The site on this target, a nucleotidyl transferase of the AbiEii/AbiGii toxin family, poses a problem of mixed chemistry. Arginines and lysines lie among acidic, polar and hydrophobic side chains, spread over several helices and a loop. A binder has to accommodate these charges while finding surface to pack against. The starting design is a helical minibinder of 84 residues.

Target sequence: MKVYSIETAIAEKFEAIVSLQLQTSRMKDFYDILFFAEHYNFKKESLVQAITTTFNHRSTDLALSKTIFEDQFKKNDRFQNLWKAFLDRNKLENNRTFSEIVLQIQLFIQPVLDSKTKNNWNPDKWEWE

Starting binder sequence: MNEEQKKELEELLKELEKLLEELEERSSPNYAKIIEYYDDDLQDLKKRFHSIDSSTHWDEFDVFRLRDDMEDLLEEMKFAYAEQ

All structures here are models, so every effect on binding is a prediction, not a measurement. The starting binder meets the target through its second and third helices. Mutations are always in the binder, and each mutant is built from and compared with the reference, the best design up to that point.

## Mutant 1: Y38→V

Y38→V is computed to be unfavorable. Y38 in helix 2 packs against the target's loop residue R26, whereas the valine mutant has no reliable pose. Valine, short and without a polar group, is probably a poor partner for the arginine. Y38 stays.

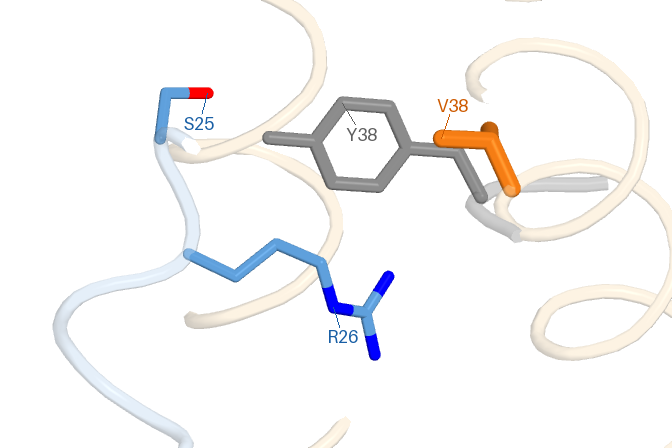
Y38→V beside target S25 and R26, with the old side chain in gray, the new one in orange and target residues in blue. Each close-up shows one of several predicted models, with close polar atoms joined by dashes; the text counts only contacts that most of the models share.

## Mutant 2: K47→R

With K47→R, predicted binding is essentially unchanged. Neither side chain makes a lasting contact with the target from this helix 2 position, and the swap preserves the charge. The reference keeps K47.

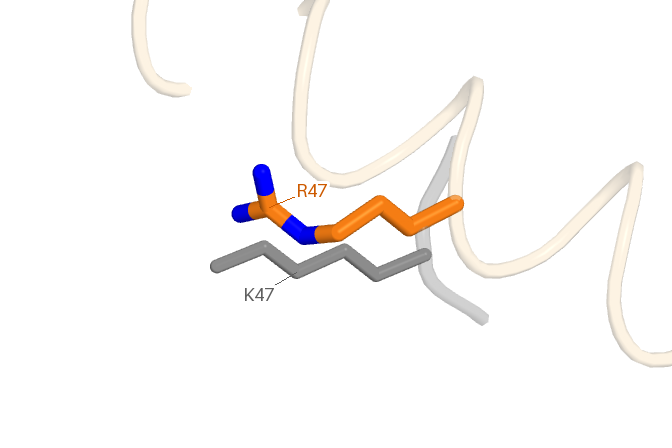
K47→R, with no target residue near enough to be drawn.

## Mutant 3: D68→F

D68→F is predicted to boost binding. The aspartate in helix 3 has no stable partner, while the phenylalanine packs against target K28 and N90. The ring likely helps by covering unused surface, including the hydrocarbon stem of the lysine. Nearby, binder D72 gains a salt bridge to target R89, and binder R65 pairs with target D32, though it also nears the like-charged K28. This mutant becomes the reference.

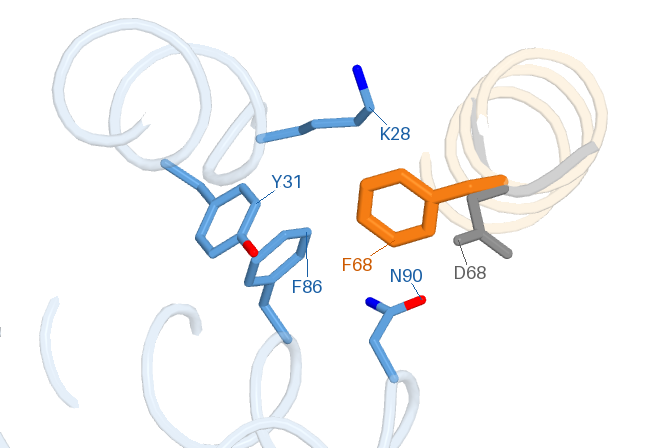
D68→F among target K28, Y31, F86 and N90, with the D68 binder superimposed on the mutant's pose.

## Mutant 4: D41→T/F61→M/D69→N

D41→T/F61→M/D69→N is expected to reduce affinity sharply. In the reference, binder D41 and D69 form salt bridges with target R26 and K28 respectively, while F61 has no steady contact. The mutant cannot be placed with confidence and is dropped. Neutralizing the acids is a plausible cause, but their roles cannot be separated here.

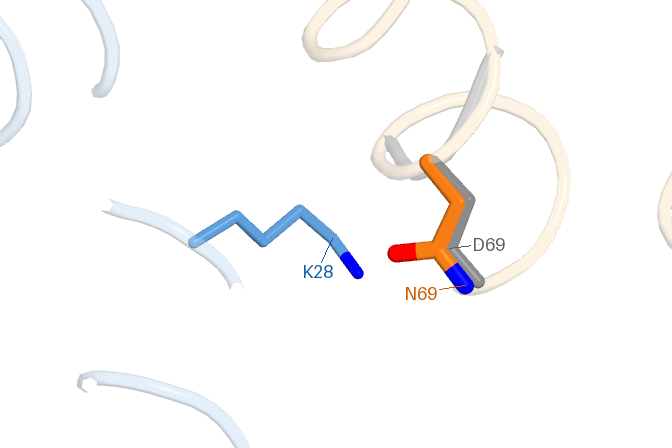
D69→N beside target K28, superimposed on the reference pose.

## Mutant 5: Y37→H/D72→K/E76→A

For Y37→H/D72→K/E76→A, predicted binding is greatly reduced. Binder Y37 packs against target E15, A16, S19, L20 and R58, and hydrogen bonds to E15 and S19. Histidine has less reach, lysine at 72 would face target K28 and R89 with a like charge, and alanine cannot make the hydrogen bond from E76 to the backbone of target M27. Any of these could account for the uncertain pose, and none is kept.

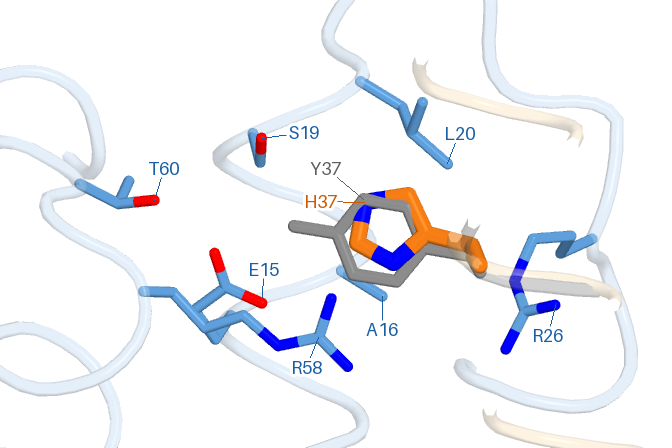
Y37→H near target E15, A16, S19, L20, R26, R58 and T60, superimposed on the reference pose.

## Mutant 6: K33→T/E76→L/E83→L

K33→T/E76→L/E83→L is computed to be highly unfavorable. Binder K33 hydrogen bonds to target S19 and rests on L20, E76 bonds to the target's M27 backbone, and E83 forms a salt bridge with target R78. Shorter or nonpolar replacements probably forfeit these links, although no dependable pose emerges to show which matters most. The reference stands.

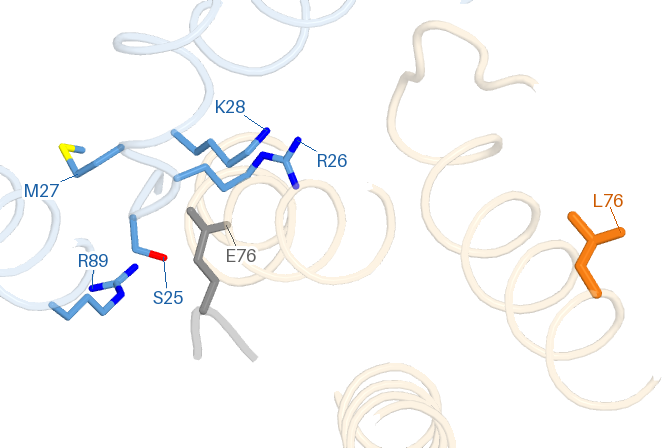
E76→L near target S25, R26, M27, K28 and R89, superimposed on the reference pose.

## Mutant 7: I34→D

I34→D is predicted to diminish binding severely. The isoleucine in helix 2 lies against target L20 and R26, and the aspartate mutant finds no well-defined binding mode. Even with an arginine close by, this spot seems to need hydrophobic packing, since a carboxylate is costly to bury against leucine. I34 is retained.

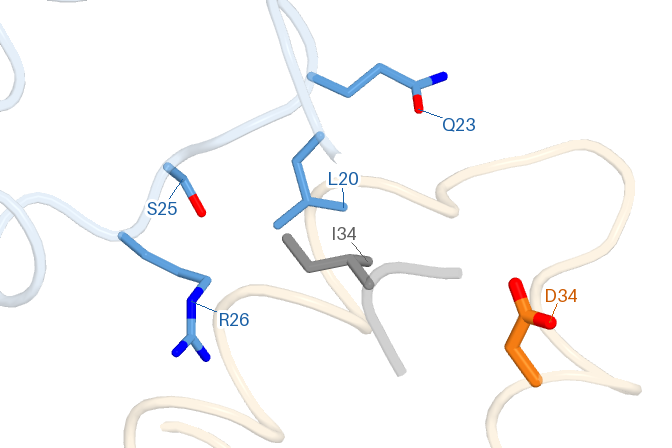
I34→D near target L20, Q23, S25 and R26, superimposed on the reference pose.

## Mutant 8: F68→M/E75→S/E76→K

A large drop in affinity is expected for F68→M/E75→S/E76→K. It removes the ring that covers target K28 and N90, shortens the side chain resting on target R89, and reverses the charge of the residue bonded to the target's M27 backbone. The mutant's placement is unreliable, and it is set aside. A new lysine among basic target residues is one suspect, but it is not tested alone.

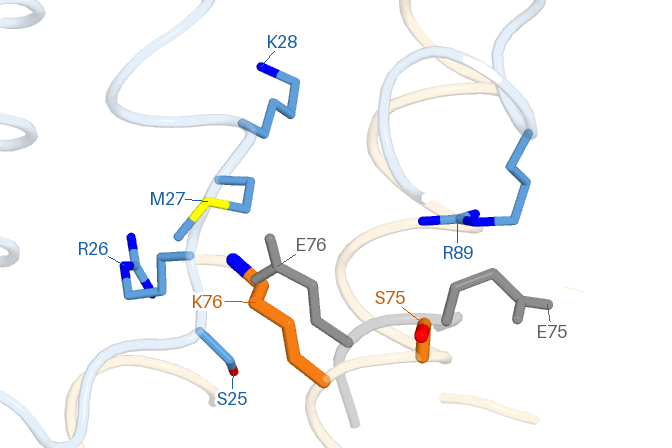
E76→K and E75→S near target S25, R26, M27, K28 and R89.

## Mutant 9: D41→N/F61→L/E76→K

Predicted binding is much reduced by D41→N/F61→L/E76→K. Binder D41 gives up the charge that pairs with target R26, and lysine again replaces the E76 that bonds to the target backbone; F61 has no regular contact to lose. No convincing pose results, perhaps because the binder becomes more positive opposite a basic surface. The reference is unchanged.

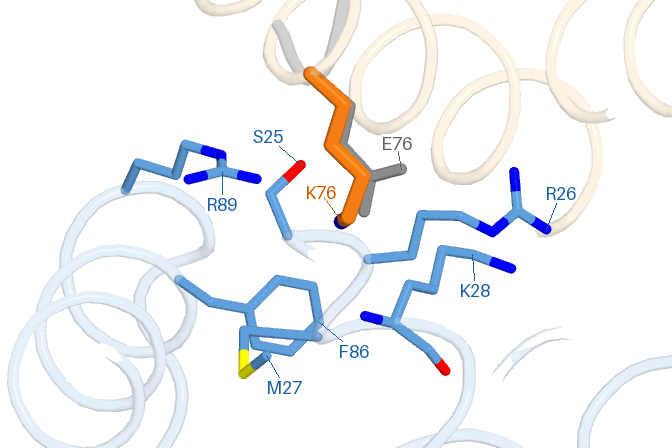
E76→K near target S25, R26, M27, K28, F86 and R89, superimposed on the reference pose.

## Mutant 10: K33→H

K33→H is expected to reduce affinity. The lysine hydrogen bonds to both the side chain and backbone of target S19 while lying on L20. With histidine the pose is uncertain, suggesting that a shorter, stiffer residue cannot do both jobs. K33 remains.

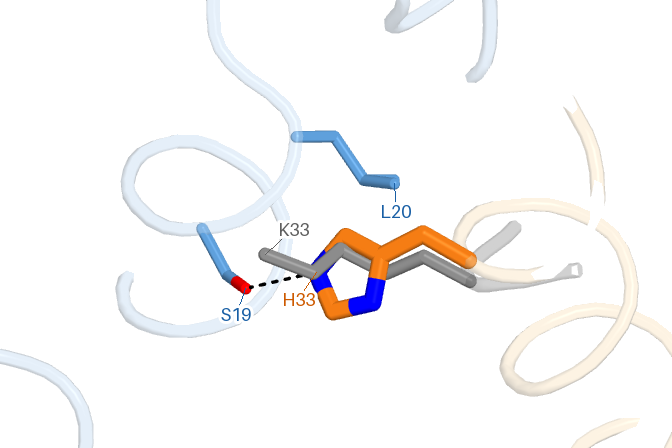
K33→H beside target S19 and L20.

## Mutant 11: D69→A

D69→A is computed to be strongly unfavorable. D69 in helix 3 both packs against target K28 and forms a salt bridge with it, and the alanine mutant has no trustworthy pose. This single mutation shows that the predictions depend on D69, probably for its charge, and it may partly explain mutant 4. The aspartate stays.

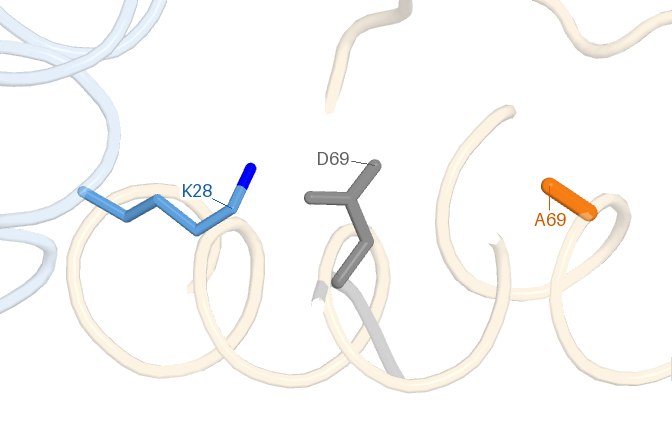
D69→A beside target K28, superimposed on the reference pose.

## Mutant 12: D72→N

With D72→N, predicted binding is greatly improved. The asparagine still packs on target K28 but exchanges the salt bridge to R89 for a hydrogen bond to N90. Binder E76 gains a bond to the target's K28 backbone, while binder K33 loses its bond to the S19 backbone. An amide can donate as well as accept hydrogen bonds and is cheaper to bury than a carboxylate, which may explain the gain. This is the new reference.

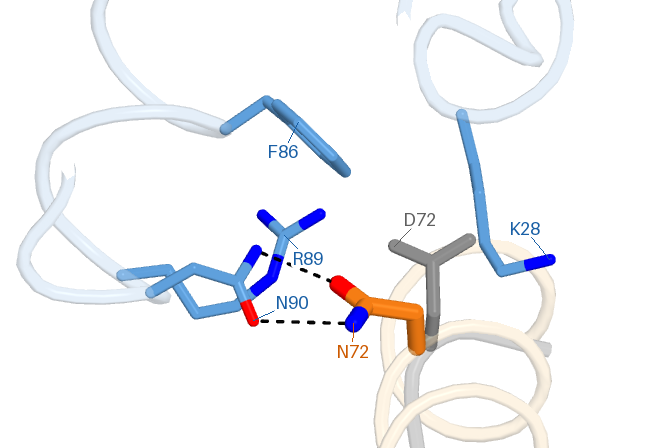
D72→N among target K28, F86, R89 and N90.

## Mutant 13: I34→F/Y38→S/E83→F

I34→F/Y38→S/E83→F is predicted to diminish binding substantially. F34 keeps contact with target R26 but not L20, and binder K33 also leaves L20. S38 only grazes R26, and F83 loses the salt bridge to target R78. Binder F68 and N72 pick up packing on target F86, apparently too little to compensate. The mutant is discarded, with no single mutation established as the cause.

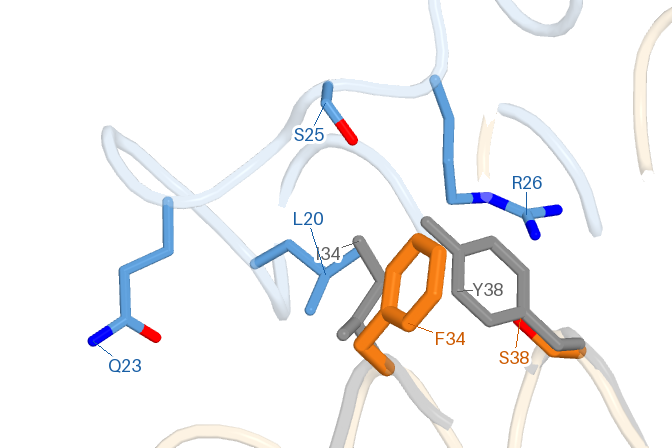
I34→F and Y38→S near target L20, Q23, S25 and R26.

## Mutant 14: Y38→N/E75→A/A80→V

Y38→N/E75→A/A80→V is expected to enhance affinity. N38 hydrogen bonds to target R26 where the tyrosine packed, A75 still rests on target R89, and V80 brushes target S25, which alanine did not steadily reach. Binder Y37 now also packs on R26, and E76 trades its bond to the target's K28 backbone for one to S25, although binder D41 comes near the like-charged target D29. A better fit around the loop may be responsible, but the credit belongs to the set. All three mutations enter the reference.

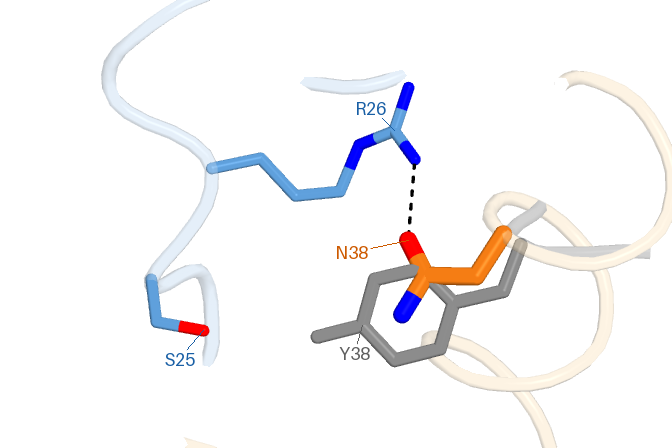
Y38→N beside target S25 and R26.

## Mutant 15: E76→R

E76→R is computed to be very unfavorable. The arginine still packs on target S25 and R26, but it loses the hydrogen bond to S25 and puts a positive charge next to R26. Binder I34, Y37 and N38 all lose contact with R26, and I34 gains contact with target Q23. Charge repulsion probably disturbs R26 and thereby the contacts from helix 2. E76 is kept.

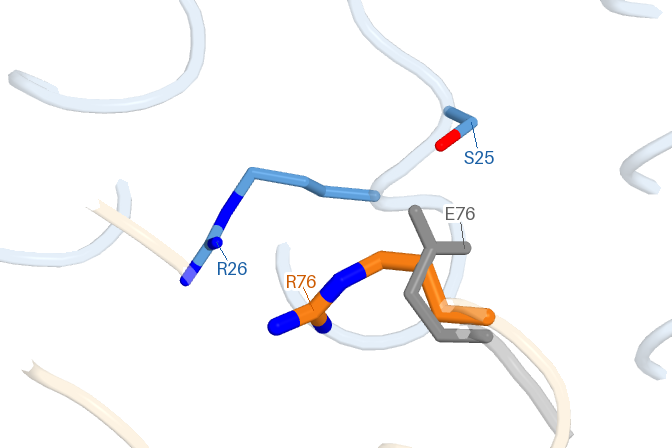
E76→R beside target S25 and R26.

## Mutant 16: I34→Y/R48→Y/R65→Y

For I34→Y/R48→Y/R65→Y, predicted binding is strongly reduced. Y34 keeps target L20 and hydrogen bonds to S25 but leaves R26. Y65 barely reaches target K28 and D32, giving up the D32 salt bridge, and position 48 has no steady contact either way. Binder Y37 loses R26, while E76 and F79 lose their links to S25. New contacts with target Q23, M27 and F86 appear not to offset this. A bulky ring at 34 may disturb the loop, but that mutation is not isolated. The reference is retained.

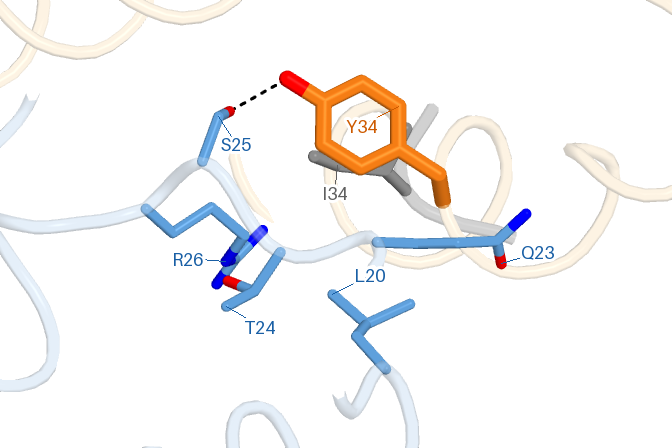
I34→Y near target L20, Q23, T24, S25 and R26.

## The resulting design

The best design overall is mutant 14, which carries Y38→N/D68→F/N72 in place of D72, together with E75→A/A80→V. Its modeled interface is confident, and its predicted binding is greatly improved over the start.

Final binder sequence: MNEEQKKELEELLKELEKLLEELEERSSPNYAKIIEYNDDDLQDLKKRFHSIDSSTHWDEFDVFRLRFDMENLLAEMKFVYAEQ

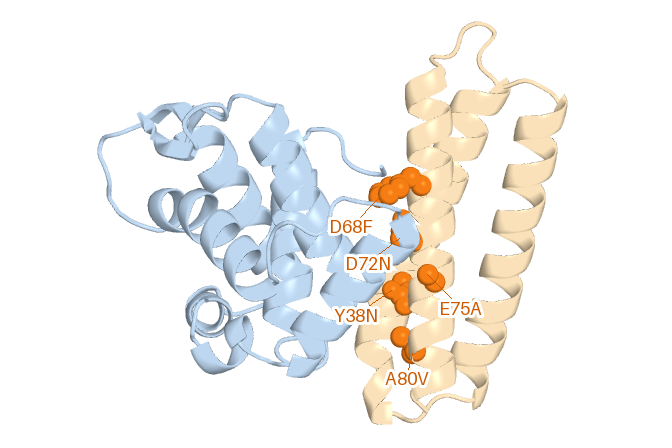
The whole final complex, with the target in pale blue, the binder in pale orange and side chains that differ from the start as orange spheres.

## What the target wants

On helix 2, the predictions favor a long hydrogen-bond donor at K33 and an aliphatic residue at I34, both against target L20. Y37 spans the patch from target E15 and S19 to R26 and R58, while N38 and D41 supply polar partners for R26, and D40 pairs with R58.

On helix 3, they favor surrounding target K28 with a ring at F68, an acid at D69 and a neutral amide at N72, which also hydrogen bonds to target R89 and N90. E76 bonds to the loop at target S25. At the edges, R65 pairs with target D32, E83 pairs with R78, and F79 packs on S25 and L82. Single mutations support the choices at 33, 34, 68, 69, 72 and 76; most other assignments rest on modeled contacts or combined mutations.

The predictions argue against a positive charge at 76, an acid at 34, histidine at 33, valine at 38 and alanine at 69. Aromatics at 34 are also suspect, though tried only in combination. Acids are not favored everywhere on this largely basic site: replacing those at 68 and 72 with a ring and an amide is predicted to boost binding.